A proline sits in a loop of the target, a RmlC-like cupin from Pleosporales, with a phenylalanine on one side and a run of serine and threonines on the other. Its ring offers a small nonpolar surface, and a 67-residue helical minibinder starts out lying across it. None of these binders has been made or tested, so every structure and outcome is a prediction.

The target sequence: MARPIVLSARAIQNMPEESFPSTTPGGNVTWRTLLSSPSTPSTALTTGLARCAAQGGQLKCHRHSHPEIYYIVSGQGVVSIKGVERAVGKGDVVFIPGDAVHGVRNDDEGEELVWLYVFAADGFGEVVYQFCGEGAGKARL

The starting binder: DEPGERNLEPEVKARDKLIEEAEEVLKEAGDEERWKRFLKAKEESDEKGRINYGYQNYFAQIIRELR

Folding the sequences together gives this model.
């Protein structure tokens, strides 16, 4: 049974940033995982704060079976979903259906794009990423 | 260990277990290119010294695909 959790902004700021391995075609997005097994036991939701740096920060095109929402915390950028690009900015909500191909790009000159993401999953390890194209070779990993 | 620090032992154990399992299945698979990519990812993960879910997801996916 999950227990109540409150993570302070200070605690979040002290978390290490996370990334995809350098050999994975996920882009240079970084994030901090806020709620996920095993770090936060028995959550029904997995959530974190992602950021794309200015001048081309990117979460490259991918899909996964779990639906996802974003809430844009700050900055502005572009979200692509099923090939359709939409501008997003602070306060916007994005719903990404399961298996929909999507990506995020920040072309702003100076401001980073930050968003909260939420999966309906107990942990991030349950979410299987499938990156688009063949830029990473035939093998998936 | 510093007084008042969060105990990260469960997270480190989970990381190490996934790395060991991914290594085991890759040795059995014999795929030289996947092995090279795995070693690079493991080196990066070890350098960070703590859990990083991008790496955990990568290792878990190797296990799912090859087991």
């Amino acid at each position: 049974m999950a227990r109540p959790i409150v993570l302070s902004a200070r605690a979040i700021q002290n978390m290490p940033e996370e990334s995809f391995p350098s050999t994975t075609p996920g882009g240079n997005v970084t994030w901090r995982t806020l709620l996920s097994s095993p770090s936060t036991p028995s959550t029904a939701l997995t959530t974190g704060l992602a950021r794309c740096a200015a001048q081309g920060g990117q979460l490259k095109c991918h899909r996964h079976s779990h639906p996802e929402i974003y809430y844009i915390v700050s900055g502005q950028g572009v979200v692509s979903i099923k090939g359709v690009e939409r501008a997003v900015g602070k306060g916007d909500v994005v719903f990404i259906p399961g298996d929909a191909v999507h990506g995020v790009r920040n072309d702003d000159e100076g401001e980073e794009l930050v968003w909260l993401y939420v999966f309906a999953a107990d942990g991030f390890g349950e979410v299987v990423y499938q990156f688009c194209g063949e830029g990473a070779g035939k093998a998936r990993l | 260990d510093e007084p008042g620090e969060r105990n990260l032992e469960p997270e480190v154990k989970a990381r190490d277990k996934l790395i060991e399992e991914a290594e085991e299945v890759l040795k059995e698979a014999g795929d030289e290119e996947r092995w090279k990519r795995f070693l690079k990812a493991k080196e990066e993960s070890d350098e960070k010294g703590r859990i990083n879910y991008g790496y955990q997801n990568y290792f878990a996916q190797i296990i799912r695909e090859l087991r």

That proline is the target's P21. Mutations are always in the binder, and each trial is built on and compared with the working design, the best so far.

What does E65N do to a helix 3 glutamate that only grazes the target's R140? The variant scores about level and is not kept. The asparagine rests against target K138 and L141 and hydrogen-bonds to K138 through its backbone, but losses elsewhere may offset this.

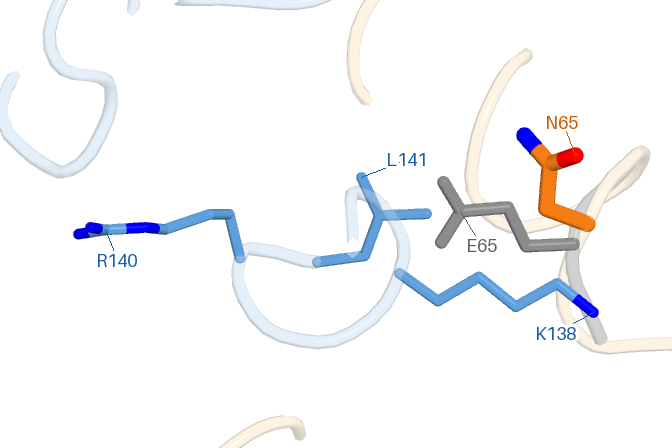
E65N beside target K138, R140 and L141, with the old side chain gray, the new one orange and the target's residues blue. Throughout, dashed lines are the polar contacts of just the one model drawn; some don't hold up in repeat predictions, and the text doesn't count them.

How about K48E/Q61Y, where the lysine brushes target S19 and the glutamine lies against target L141? The modelled interface deteriorates. The binder has no reliable placement, so contacts cannot say which mutation is responsible.

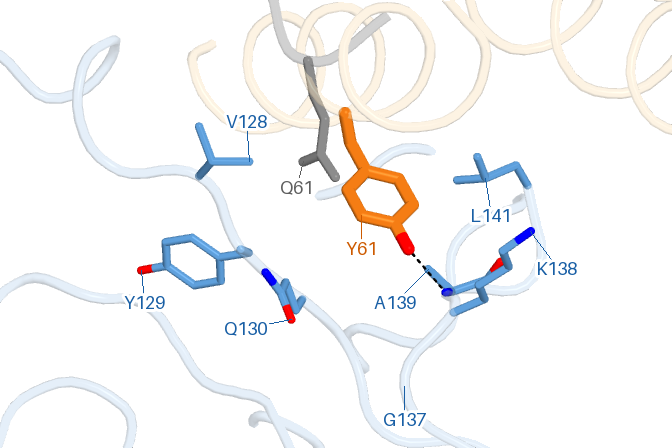
Q61Y with target V128, Y129, Q130 and L141.

The binder's E44 hydrogen-bonds to the backbone and side chain of target S22, while its Y58 touches target P21 and L141. What happens with E44I/Y58E? It scores far below the working design, and its position is uncertain. Isoleucine cannot make those hydrogen bonds and glutamate brings charge to a nonpolar patch, so either could contribute.

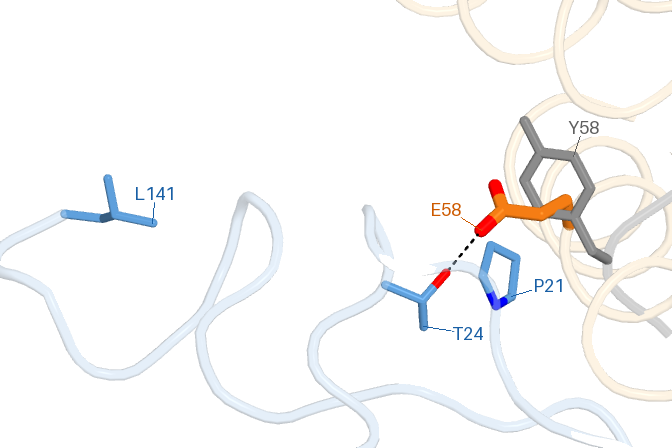
Y58E with target P21, T24 and L141.

What of E44R/Y53V, which replaces the same glutamate and a tyrosine nestled among target T33, S36, P38 and F124? The pair scores below the working design, with no dependable model of the complex. Valine would probably fill less of the tyrosine's space, but its effect cannot be separated from the charge reversal.

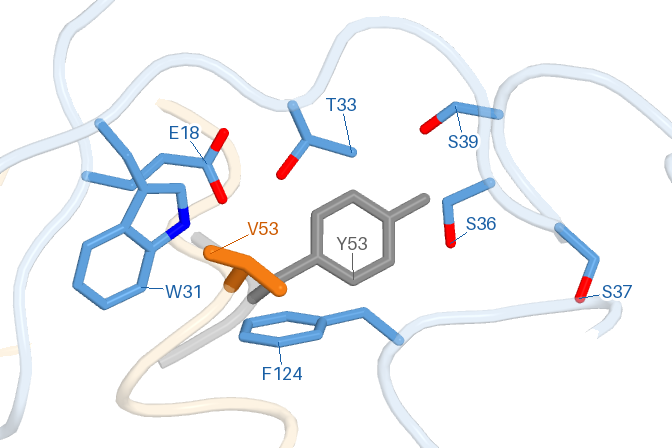
Y53V laid onto the earlier design's pose, near target E18, T33, S39 and F124.

Can Y58W put a larger ring where tyrosine meets target P21 and L141? The modelled interface deteriorates, and no clear arrangement emerges. Being aromatic is apparently not enough: tyrosine's size, shape or hydroxyl may matter.

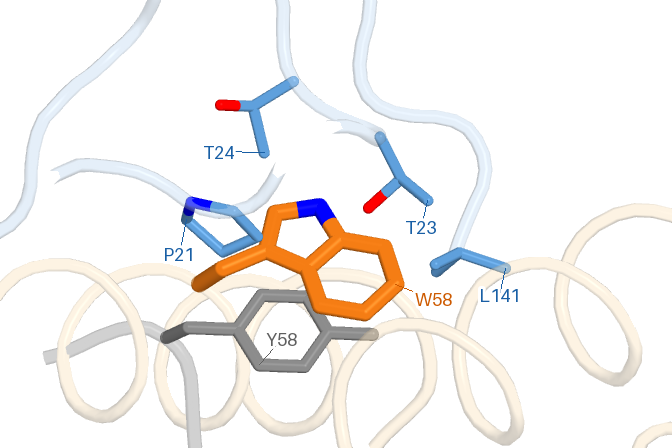
Y58W with target P21, T23, T24 and L141.

R37T/E44L/Y58M changes an arginine lying on target T23, along with the binder's partners for target S22 and P21. How does it fare? It falls far below the working design and cannot be placed with confidence. Giving up several holds on one loop is a plausible cause.

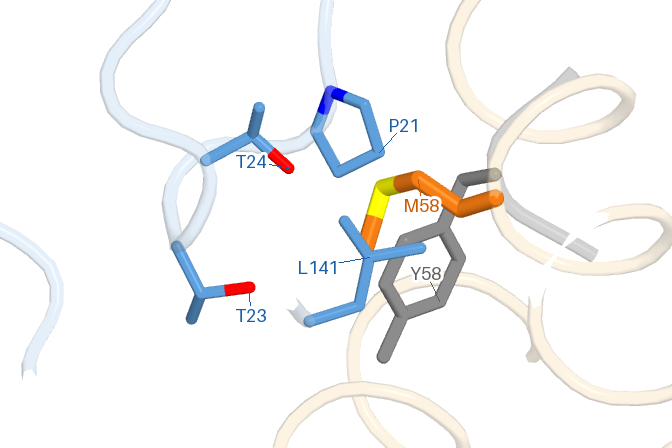
Y58M laid onto the earlier design's pose, near target P21, T23, T24 and L141.

Does I51V matter, at a loop isoleucine that just skims target P38 and S39? The result is essentially unchanged, and isoleucine stays. Valine makes no lasting contact, and there was probably little to lose in this arrangement.

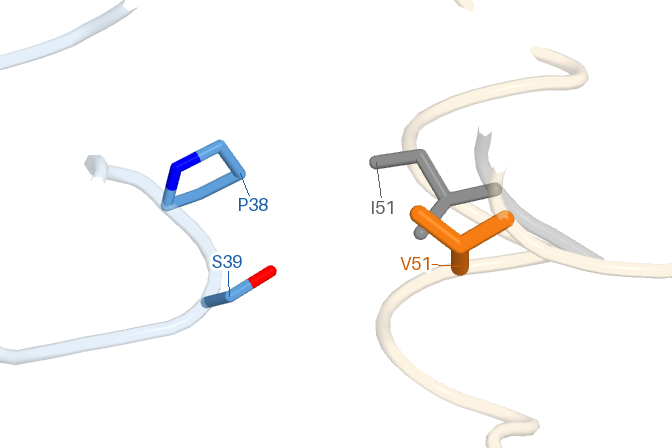
I51V with target P38 and S39.

What if R37L/Y55L puts leucines in place of the arginine on target T23 and the tyrosine on target F20 and P21? The variant scores below the working design, with no trustworthy geometry. Leucine may cover the target's rings less well than a flat aromatic does, though the arginine's loss could also count.

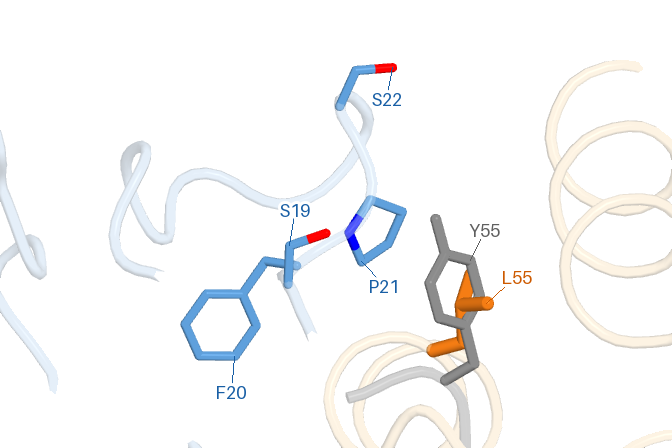
Y55L with target S19, F20, P21 and S22.

And E44R alone, at the glutamate bonded to target S22? The modelled interface deteriorates, leaving the binder's position unsettled. Glutamate accepts hydrogen bonds whereas arginine's side chain donates them, so the serine likely needs an acceptor. That also fits the variants carrying isoleucine or leucine here.

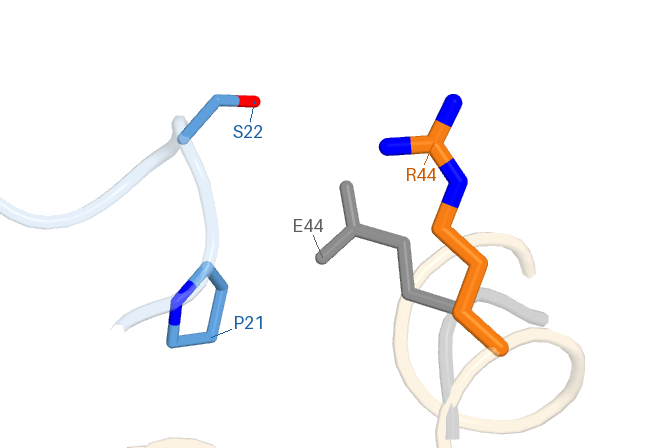
E44R with target P21 and S22.

What comes of K48A, trimming the lysine at the edge of target S19? It makes little difference and is set aside. Alanine has no regular partner, suggesting that the lysine's faint contact adds little.

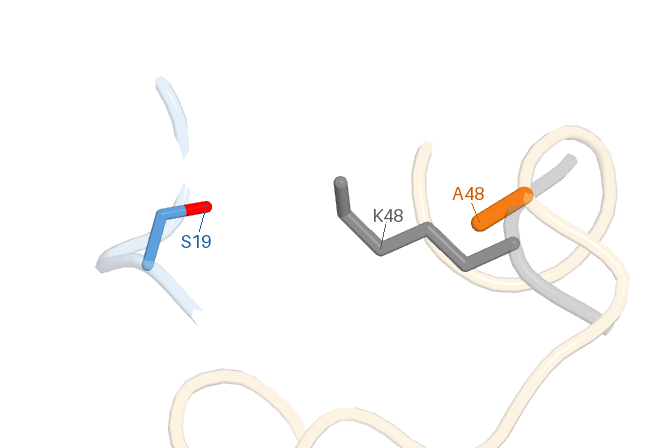
K48A with target S19.

Does Q56R change anything, given that this helix 3 glutamine has no consistent target contact? The modelled interface improves, and Q56R joins the working design. The arginine only brushes target G125, while the binder's Y53 now lies against G125 and hydrogen-bonds to target S36. Other contacts disappear, so the benefit may be indirect and is not clearly explained.

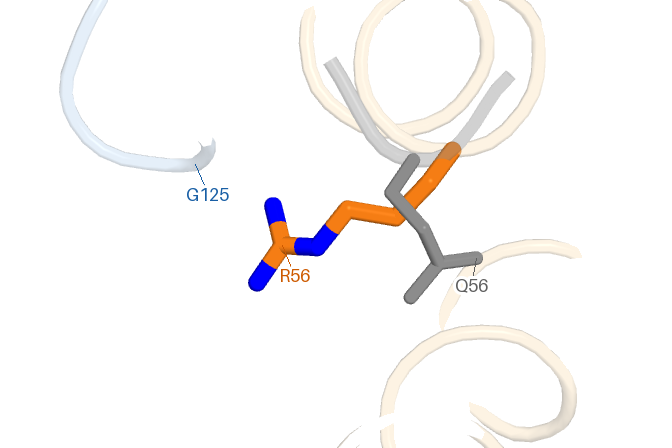
Q56R with target G125.

The binder's A41 now sits at the fringe of target P21, and its Y58 covers target P21 and T24. How does A41I/Y58I do? It scores below the working design, without a convincing placement. Branched side chains may fit the proline poorly, by crowding at one position or removing a ring at the other.

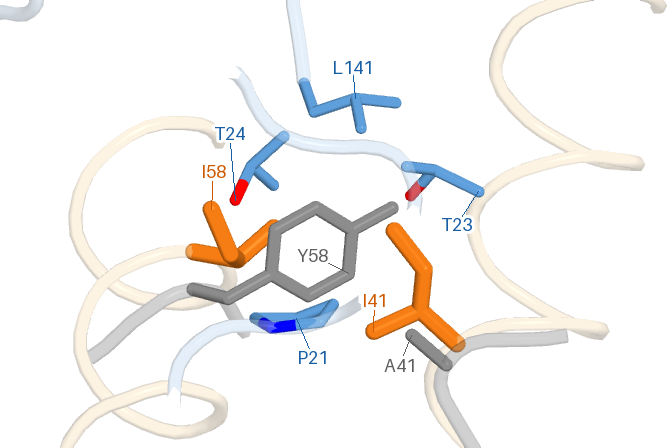
Y58I and A41I with target P21, T23, T24 and L141.

What about R37K/N52E? The arginine touches target T23 and bonds to the backbone of target R140, while the asparagine lies on target E18 and bonds to the backbone of target S19. The modelled interface deteriorates. Lysine keeps the threonine contact and forms a salt bridge with target E134, but the new glutamate loses the asparagine's hydrogen bond and may be repelled by target E17 and E18.

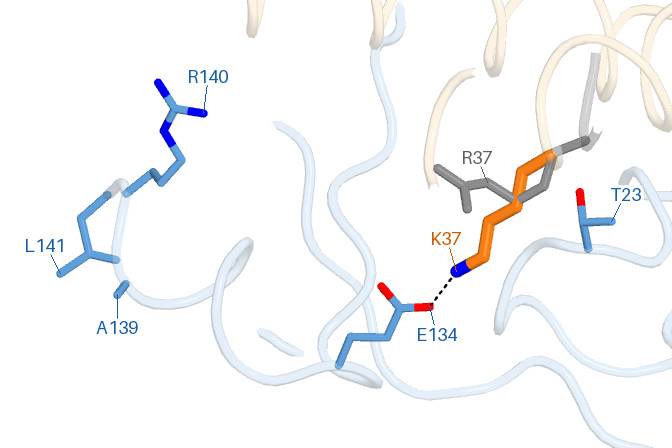
R37K with target T23, E134 and R140.

L8Y/R37A/E65W alters a loop leucine with no settled contact, that same arginine, and a glutamate now resting on target L141. Where does it land? Far above the working design, and all three mutations carry forward. The tyrosine meets target P16 and S39, the alanine still touches target T23, and the tryptophan lies along target E134. The binder's I51 also settles on target P16. Large rings near both ends of the binder plausibly broaden the interface, though no mutation is tested alone.

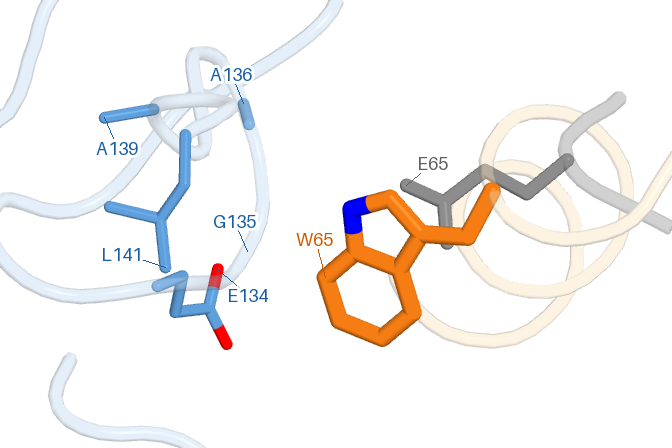
E65W with target E134, G135 and L141.

Does reversing a charge with E2R register, at a loop position with no stable partner? The variant scores about the same and is not adopted. The arginine finds no partner either, and new hydrogen bonds elsewhere bring no evident gain.

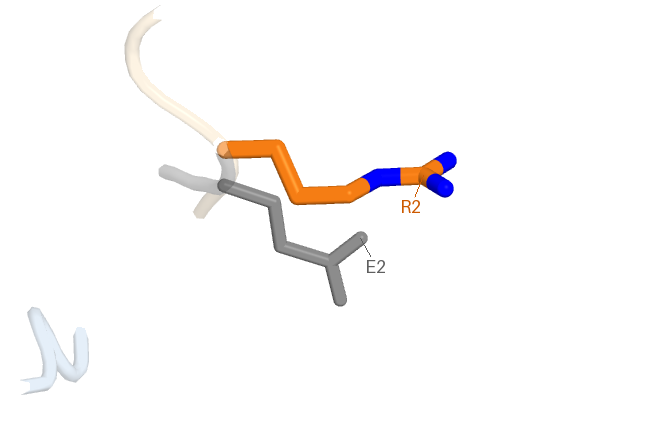
E2R, with no target residue close enough to draw.

What follows from D1S/K40R, when the aspartate forms a salt bridge with target R3 and the lysine leans on target T23? The modelled interface holds steady, so the working design stands. Serine gives up the bridge and arginine preserves the threonine contact, hinting that the bridge is dispensable.

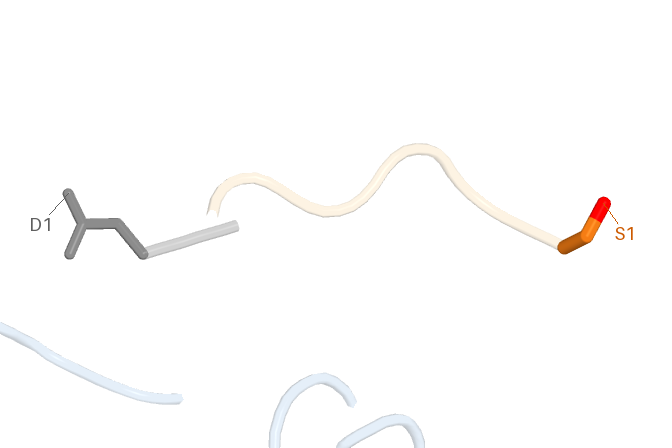
D1S, with the old binder laid onto the new pose and no target residue near enough to draw.

How does I51S fare, with the isoleucine now against target P16? The modelled interface deteriorates sharply. Serine keeps no hold on the target, and contacts gained elsewhere do not compensate. Nonpolar bulk probably matters here; the tolerated valine was also nonpolar, and came before this contact formed.

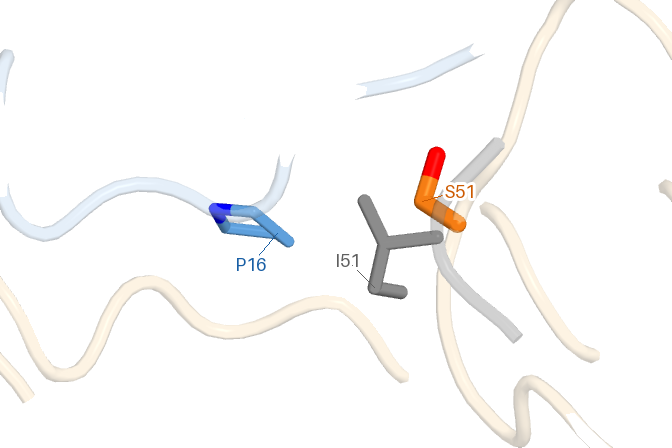
I51S with target P16.

What does E2R/Q61N do, changing the unengaged glutamate and a glutamine that now hardly reaches target V128, Y129 and Q130? It scores above the working design, and both mutations are kept. The arginine remains unengaged, but the asparagine hydrogen-bonds to target Q130 and the backbone of target Y129. Since E2R alone changed little, the shorter amide is the likely source of the gain.

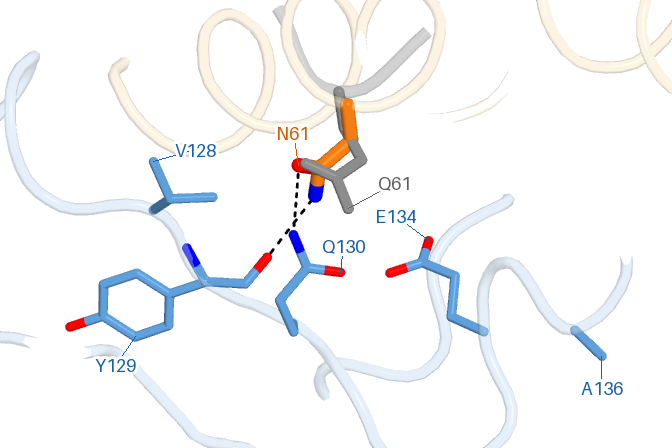
Q61N with target V128, Y129 and Q130.

And G4S/I51S/I63V, which replaces the isoleucine on target P16 and two residues without persistent contacts? The modelled interface deteriorates, and the mutations are dropped. The binder's S51 only grazes target P16 and E18, and the other new residues stay unengaged. Losing the isoleucine is again the probable cause, though the contacts do not clearly explain the smaller drop.

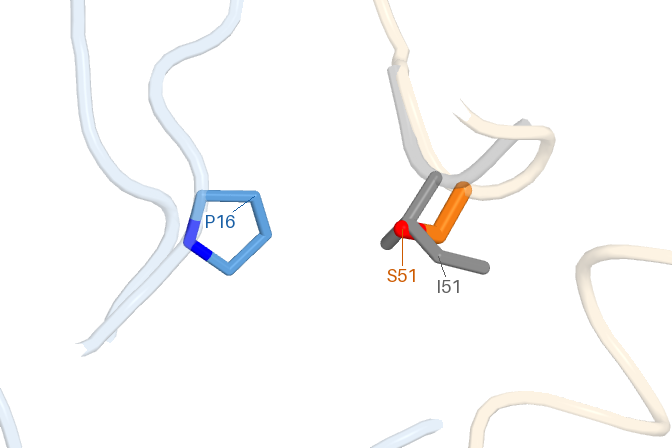
I51S in the triple mutant, with target P16.

The best design overall carries E2R/L8Y/R37A/Q56R/Q61N/E65W. It scores far above the start, and its interface is predicted with confidence.

Its sequence: DRPGERNYEPEVKARDKLIEEAEEVLKEAGDEERWKAFLKAKEESDEKGRINYGYRNYFANIIRWLR

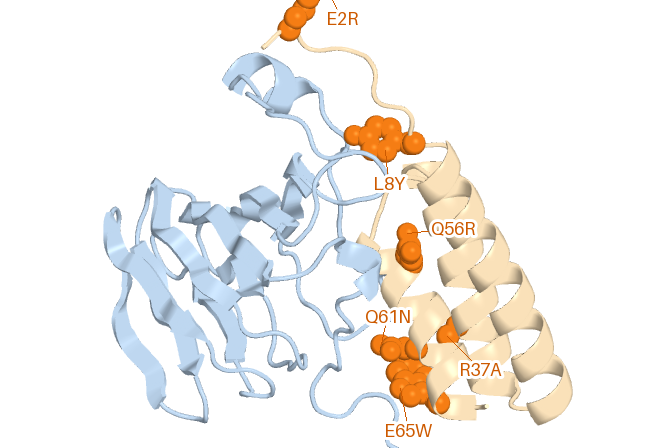
The whole final complex, with the target pale blue, the binder pale orange and the side chains that differ from the start as orange spheres.

What does this target want from a binder? Along the target loop from P16 to T23, the predictions favor nonpolar side chains against the rings and well-matched polar ones in between. On the binder, that means isoleucine at 51 for target P16, tyrosine at 58 for target P21, and a hydrogen-bond acceptor such as glutamate at 44 for target S22. Single mutations support each of these. The binder's N52, Y53 and Y55 also look worth keeping, although they were changed only in combinations.

Around that core, the predictions favor a short amide at binder position 61 for target Y129 and Q130, and arginine at 56. They also favor, as a set, aromatics at 8 and 65 with alanine at 37. They argue against serine at 51, arginine at 44 and tryptophan at 58, and more tentatively against aliphatic replacements for the interface tyrosines or an acid at 52, beside the target's own glutamates.